The starting design is a nanobody that sits against a recombinase family protein from Eubacteriales, using all three CDR loops and part of its framework. All structures and binding effects here are computed, not measured, and may be mistaken.

Target: MRDKKRCWLYGRVASPDKRALENQMNYLRSFAEKYQLNVVGESQDEASGLTLDRPGLNDFLEAVRQGRADTLLTKDLTRLGRDTMQTAAWITQLNTSGVGVFSVTDLIFWGL

Starting nanobody: EVQLVESGGGLVQAGGSLRLSCVASGIDVDHRLLAWYRQPPGNERDWVATILEDDTNEADSVKGRFTVSRDNAKNTLYLQMNSLEPEDTATYYCWDFTNSIWGQGTLVTVSS

The nanobody's F97, in CDR3, nestles among target K5, C7, L37, T71 and F109. Its L33, A35, W47 and W95 also gather around target F109, while CDR2 hydrogen-bonds to the backbone of target D106 and L107. Each candidate carries mutations in the best nanobody so far, the incumbent.

## Candidate 1

The mutations are L33→I, F97→I and T98→R. L33, in CDR1, touches target F102 and F109, F97 occupies its pocket, and T98 hydrogen-bonds to the backbone of target Y35. Should they be made, recognition is predicted to deteriorate sharply.

I97 keeps only target L37 and F109, and R98 lands near the like charge of target K4. An underfilled pocket and repulsion may both contribute.

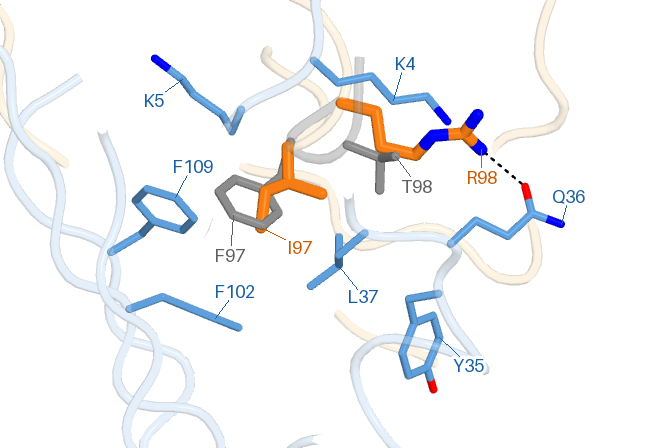
F97→I and T98→R (old side chains gray, new orange), with target residues including K4, L37 and F109 in blue. The close-ups each come from a single predicted structure, whose polar contacts are dashed; the text counts only contacts that most of the models share.

## Candidate 2

L33→A trims a side chain lying on target F102 and F109, F97→Y adds a hydroxyl in the pocket, and T98→Q lengthens a neighbor of target L37. If these go ahead, the incumbent is expected to remain much the better binder.

No reliable pose emerges. Lost packing or a buried hydroxyl could be responsible.

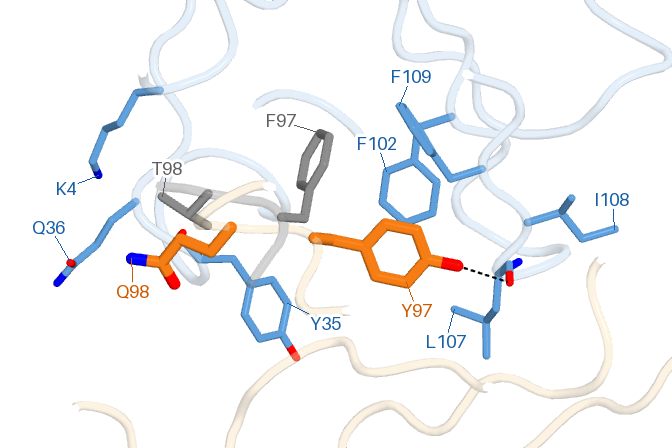
F97→Y and T98→Q with target Y35, Q36, F102 and F109.

## Candidate 3

R32→H and L34→F in CDR1 accompany S100→N in CDR3. R32 grazes target Y35 and Q36, L34 has no lasting contact, and S100 rests on target K5. The short version: likely better binding, and a new incumbent.

N100 hydrogen-bonds to the backbone of target D3 and lies against K4 and K5, although binder T98 loses its contacts. Neither H32 nor F34 steadily engages the target, so the amide's longer reach is a plausible, unisolated cause.

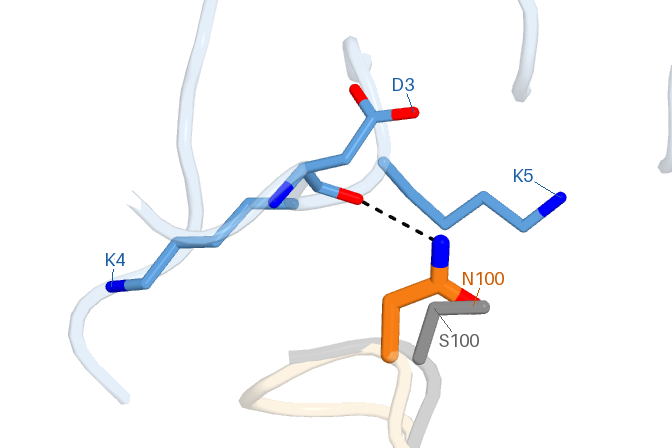
S100→N with target D3, K4 and K5.

## Candidate 4

The mutations are H31→E, L33→P and, in CDR2, D55→M. H31 brushes target Y35, L33 meets target F102 and F109, and D55 skims target L107. The binding outlook is likely positive, and all three are carried forward.

P33 lies on target Y35, binder F97 gains target F102, and binder T98 recovers its backbone hydrogen bond. E31 and M55 remain marginal. Compact, rigid proline may shape CDR1 while leaving F97 more room.

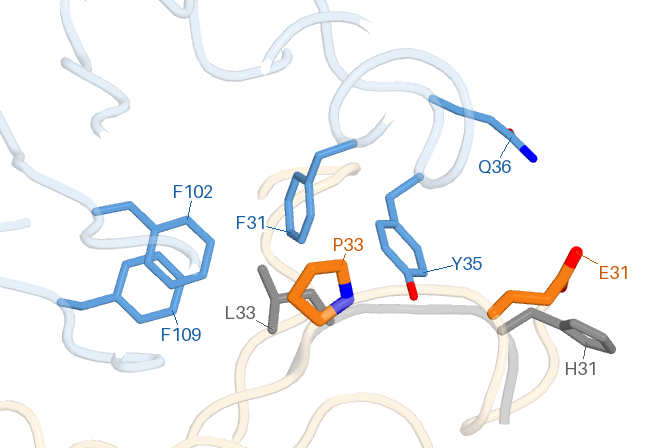
L33→P and H31→E with target F31, Y35, F102 and F109.

## Candidate 5

L52→V shortens a CDR2 residue touching target F31, Y35 and L107. E53→F removes a salt bridge to target K34 and a hydrogen bond to Y35, while N99→Q alters a CDR3 residue grazing target R2 and K4. We would expect stronger binding than the incumbent's, and this candidate takes its place.

V52 keeps all three partners and binder P33 gains target F31, while F53 and Q99 hardly engage. A closer fit against the target's helix may outweigh the lost polar bonds.

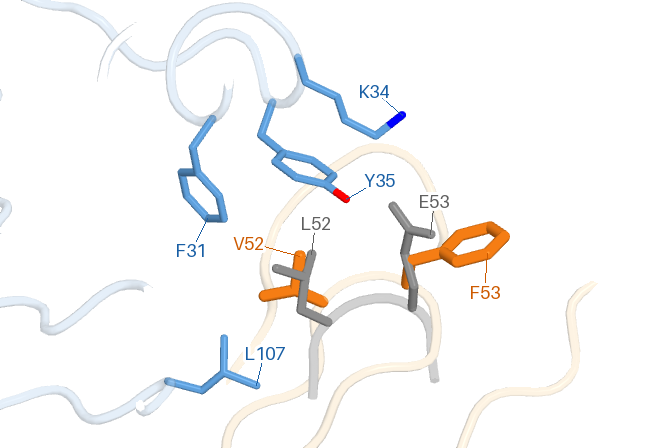
L52→V and E53→F with target F31, K34, Y35 and L107.

## Candidate 6

Here T50→S and M55→I join W95→M. T50, in CDR2, hydrogen-bonds to the backbone of target L107, a residue M55 brushes. W95, in CDR3, spans target K5 and F109. The predicted bottom line is much poorer binding.

S50 preserves the bond and I55 settles on target L107, but M95 loses target K5 and binder F97 loses target C7. The broad indole probably supports packing that methionine cannot.

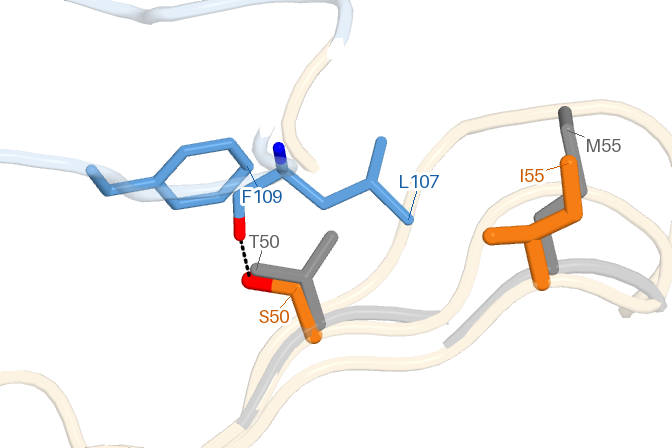
T50→S and M55→I with target L107 and F109.

## Candidate 7

P33→E, F97→H and I101→Q make three sites more polar. P33 lies on target F31 and Y35, F97 fills the pocket, and I101, in CDR3, grazes target R2. Should these be made, modelled recognition will deteriorate greatly.

The complex has no dependable pose. Stripping water from a carboxylate and an imidazole to seat them on nonpolar surfaces is probably costly.

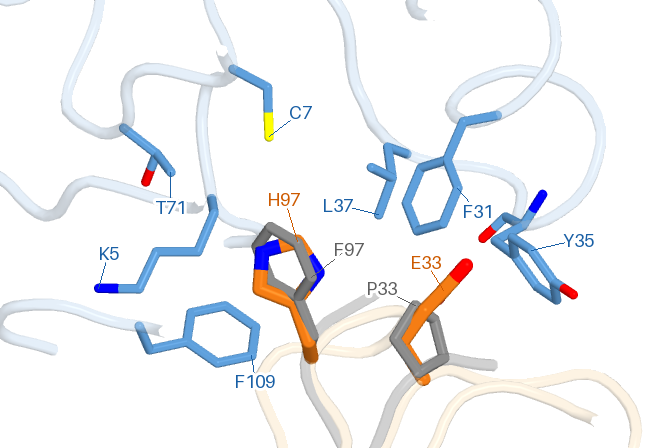
F97→H and P33→E, overlaid on the earlier pose, with target C7, F31, Y35 and F109.

## Candidate 8

D30→E, P33→I and F34→V all fall in CDR1. Of the old residues only P33 holds steady contacts, with target F31 and Y35. If they go ahead, the incumbent is predicted to be by far the better binder.

I33 reaches farther, to target L37, F102 and F109, but binder F97 loses target C7 and F102, and binder Y37 loses a hydrogen bond to the backbone of target G111. Isoleucine seems to compete with F97 for space.

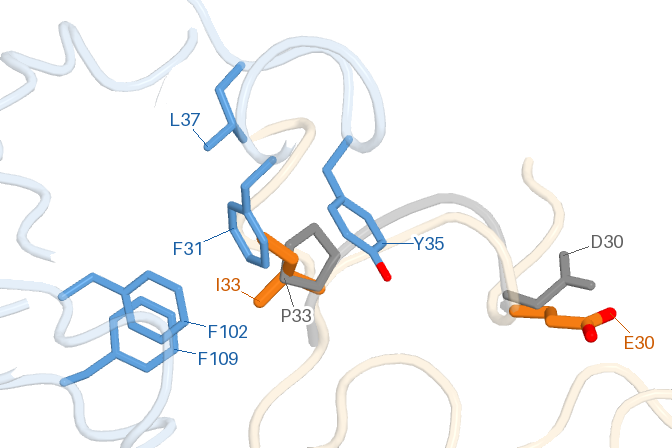
P33→I and D30→E with target F31, Y35, L37, F102 and F109.

## Candidate 9

The mutations are D30→K, P33→Q and M55→F. D30 has no regular partner, P33 meets target F31 and Y35, and M55 skims target L107. In short: likely much worse binding.

No pose is secure enough to interpret, though flexible, polar glutamine may be a poor substitute for proline against aromatic rings.

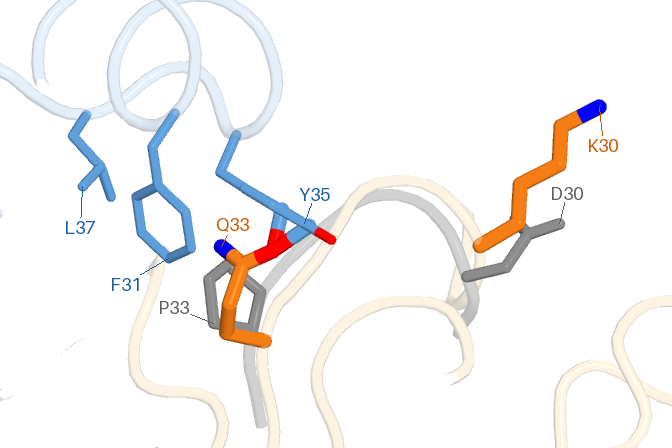
P33→Q and D30→K with target F31, Y35 and L37.

## Candidate 10

E31→W enlarges a residue grazing target Y35, F97→M removes the ring from the pocket, and N100→Y replaces the amide bonded to target D3. The binding outlook is likely strongly negative.

The nanobody's placement is uncertain. Disturbing two CDR3 attachments at once offers a possible explanation.

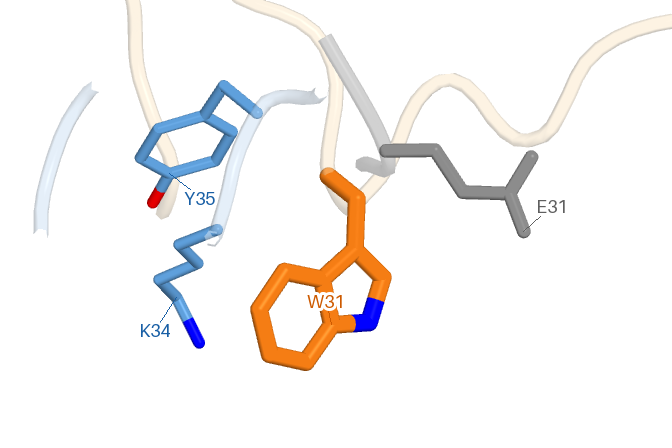
E31→W, overlaid on the earlier pose, with target K34 and Y35.

## Candidate 11

T56→L and N57→Q in CDR2 come with I101→S. N57 hydrogen-bonds to the backbone of target D106, while T56 and I101 brush target L107 and R2, respectively. We would expect binding far weaker than the incumbent's.

Q57 rests on target L107 without that bond, L56 stays marginal, S101 disengages, and binder W95 loses target K5. One extra methylene may put the amide out of register.

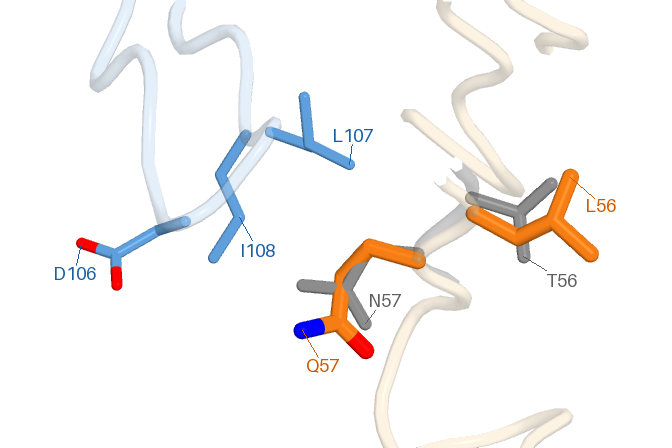
N57→Q and T56→L with target D106, L107 and I108.

## Candidate 12

E31→D, H32→N and P33→I alter consecutive CDR1 residues. E31 and H32 lightly touch target Y35, with H32 also near Q36, and P33 lies on target F31 and Y35. Bottom line: poorer predicted binding.

D31 and N32 remain peripheral. I33 again spreads onto target L37, F102 and F109 as binder F97 loses target C7 and F102, strengthening the case for crowding. Binder T98 also loses its hydrogen bond.

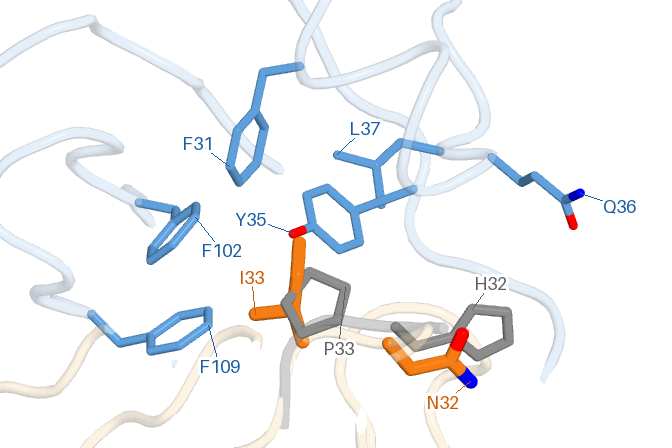
P33→I and H32→N with target F31, Y35, Q36 and F102.

## Candidate 13

The mutations are H32→Q, A35→I and N100→E. H32 skims target Y35 and Q36, A35 in CDR1 sits against target F109, and N100 engages target D3, K4 and K5. Should they be made, recognition is expected to deteriorate severely.

No trustworthy pose results. Isoleucine may be too bulky beside target F109, and glutamate lacks asparagine's side-chain hydrogen-bond donor.

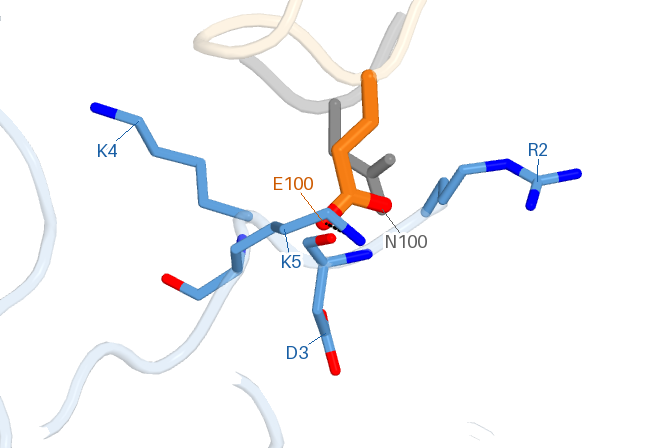
N100→E with target R2, D3, K4 and K5.

## Candidate 14

H32→Y, T50→M and V52→W all add bulk. H32 grazes target Y35 and Q36, T50 bonds to the backbone of target L107, and V52 touches target F31, Y35 and L107. If these go ahead, the incumbent is predicted to be roughly matched, so it stays.

Y32 rests on target Y35, W52 adds target V104 and a hydrogen bond to Y35, and M50 trades its bond for contact with target F102. Binder P33, A35 and F97 each lose a partner, so gains and losses appear to cancel.

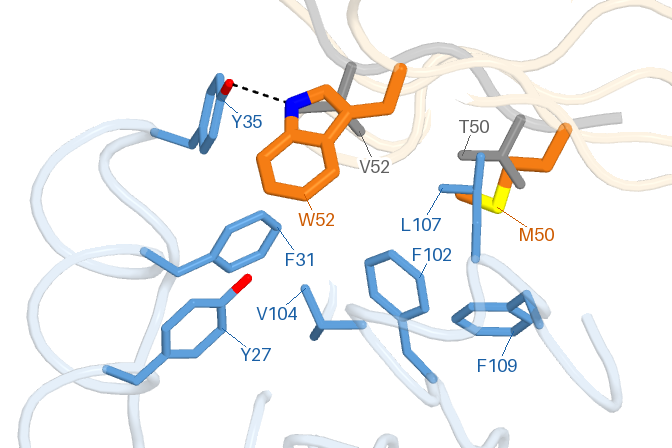
V52→W and T50→M with target F31, Y35, F102, V104 and L107.

## Candidate 15

D30→E and I101→A accompany P33→S. D30 lacks a stable contact, I101 brushes target R2, and P33 faces target F31 and Y35. Briefly put: likely much worse binding.

The pose is unresolved, but serine may fall short because it supplies neither proline's nonpolar ring nor its backbone restraint.

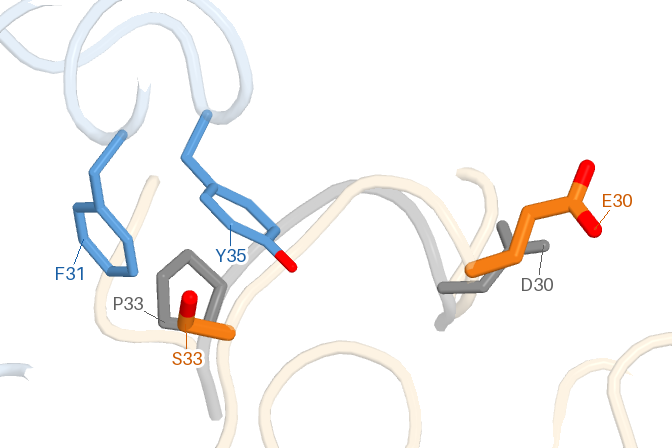
P33→S and D30→E with target F31 and Y35.

## Candidate 16

A35→S adds a hydroxyl beside target F109, T50→S removes a methyl beside target L107, and F97→L makes the pocket residue aliphatic. The binding outlook is likely very negative.

S50 keeps its hydrogen bond, but S35 disengages and L97 loses target K5, C7 and T71. Binder Y37, W47 and W95 shed contacts too. Hydrophobicity at 97 appears insufficient without the ring's shape.

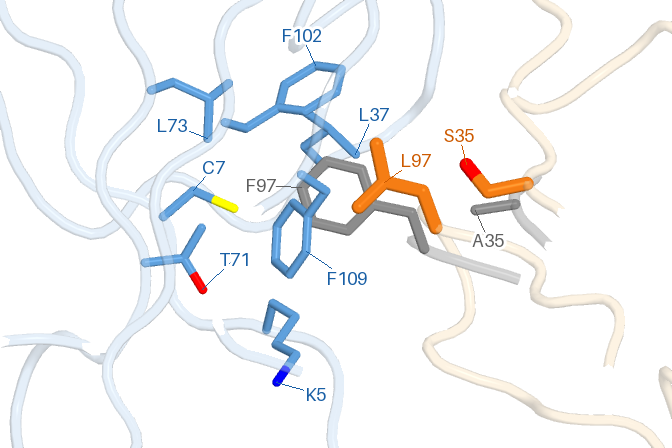
F97→L and A35→S with target K5, C7, T71 and F109.

## Candidate 17

T50→D places a charge by target L107, W95→G removes the indole lying on target K5 and F109, and F97→V shrinks the pocket residue. We would expect binding much weaker than the incumbent's.

No convincing pose is found, plausibly because so much aromatic surface is gone.

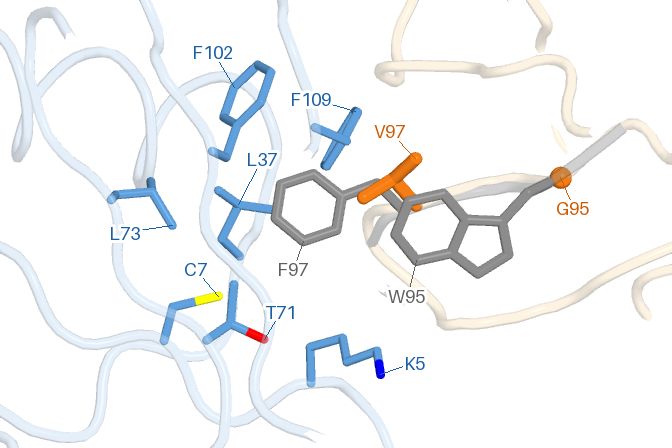
F97→V and W95→G, overlaid on the earlier pose, with target K5, C7, F102 and F109.

## The resulting design

Candidate 5 is the best overall, with far better predicted binding than the start and a confidently modelled interface. It carries H31→E, R32→H, L33→P, L34→F, L52→V, E53→F, D55→M, N99→Q and S100→N.

Final nanobody: EVQLVESGGGLVQAGGSLRLSCVASGIDVDEHPFAWYRQPPGNERDWVATIVFDMTNEADSVKGRFTVSRDNAKNTLYLQMNSLEPEDTATYYCWDFTQNIWGQGTLVTVSS

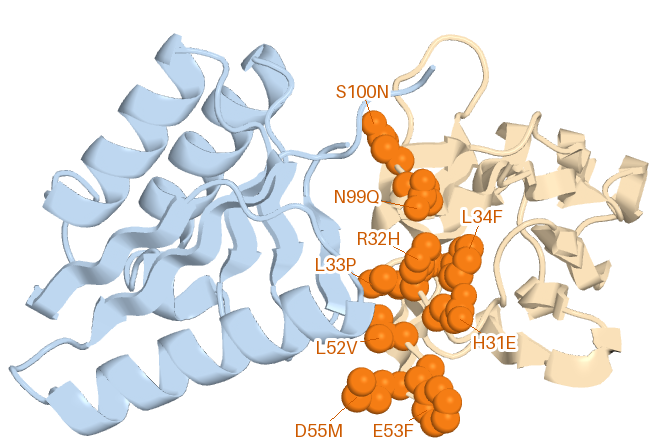
The final complex, with the target pale blue, the nanobody pale orange and side chains changed from the start as orange spheres.

Because mutations come in threes, preferences at single positions are inferences. The predictions favor an aromatic core around target F109: phenylalanine at binder position 97, tryptophan at 95 and a small alanine at 35. The unvaried framework residues Y37, W47 and W102 extend the interface over target I108, F109 and L112. Against the helix bearing target F31 and Y35, they favor proline at 33 and a hydrophobic residue at 52, where size seems negotiable.

Around this core, they favor short polar side chains that reach the target's backbone: binder T50 to target L107, N57 to D106, T98 to Y35 and N100 to D3. The bond at 50 appears replaceable when packing grows nearby. They disfavor every tested replacement of F97, shrinking W95, enlarging A35, lengthening either asparagine, and polar residues or isoleucine at 33, whose extra contacts seem to come at F97's expense.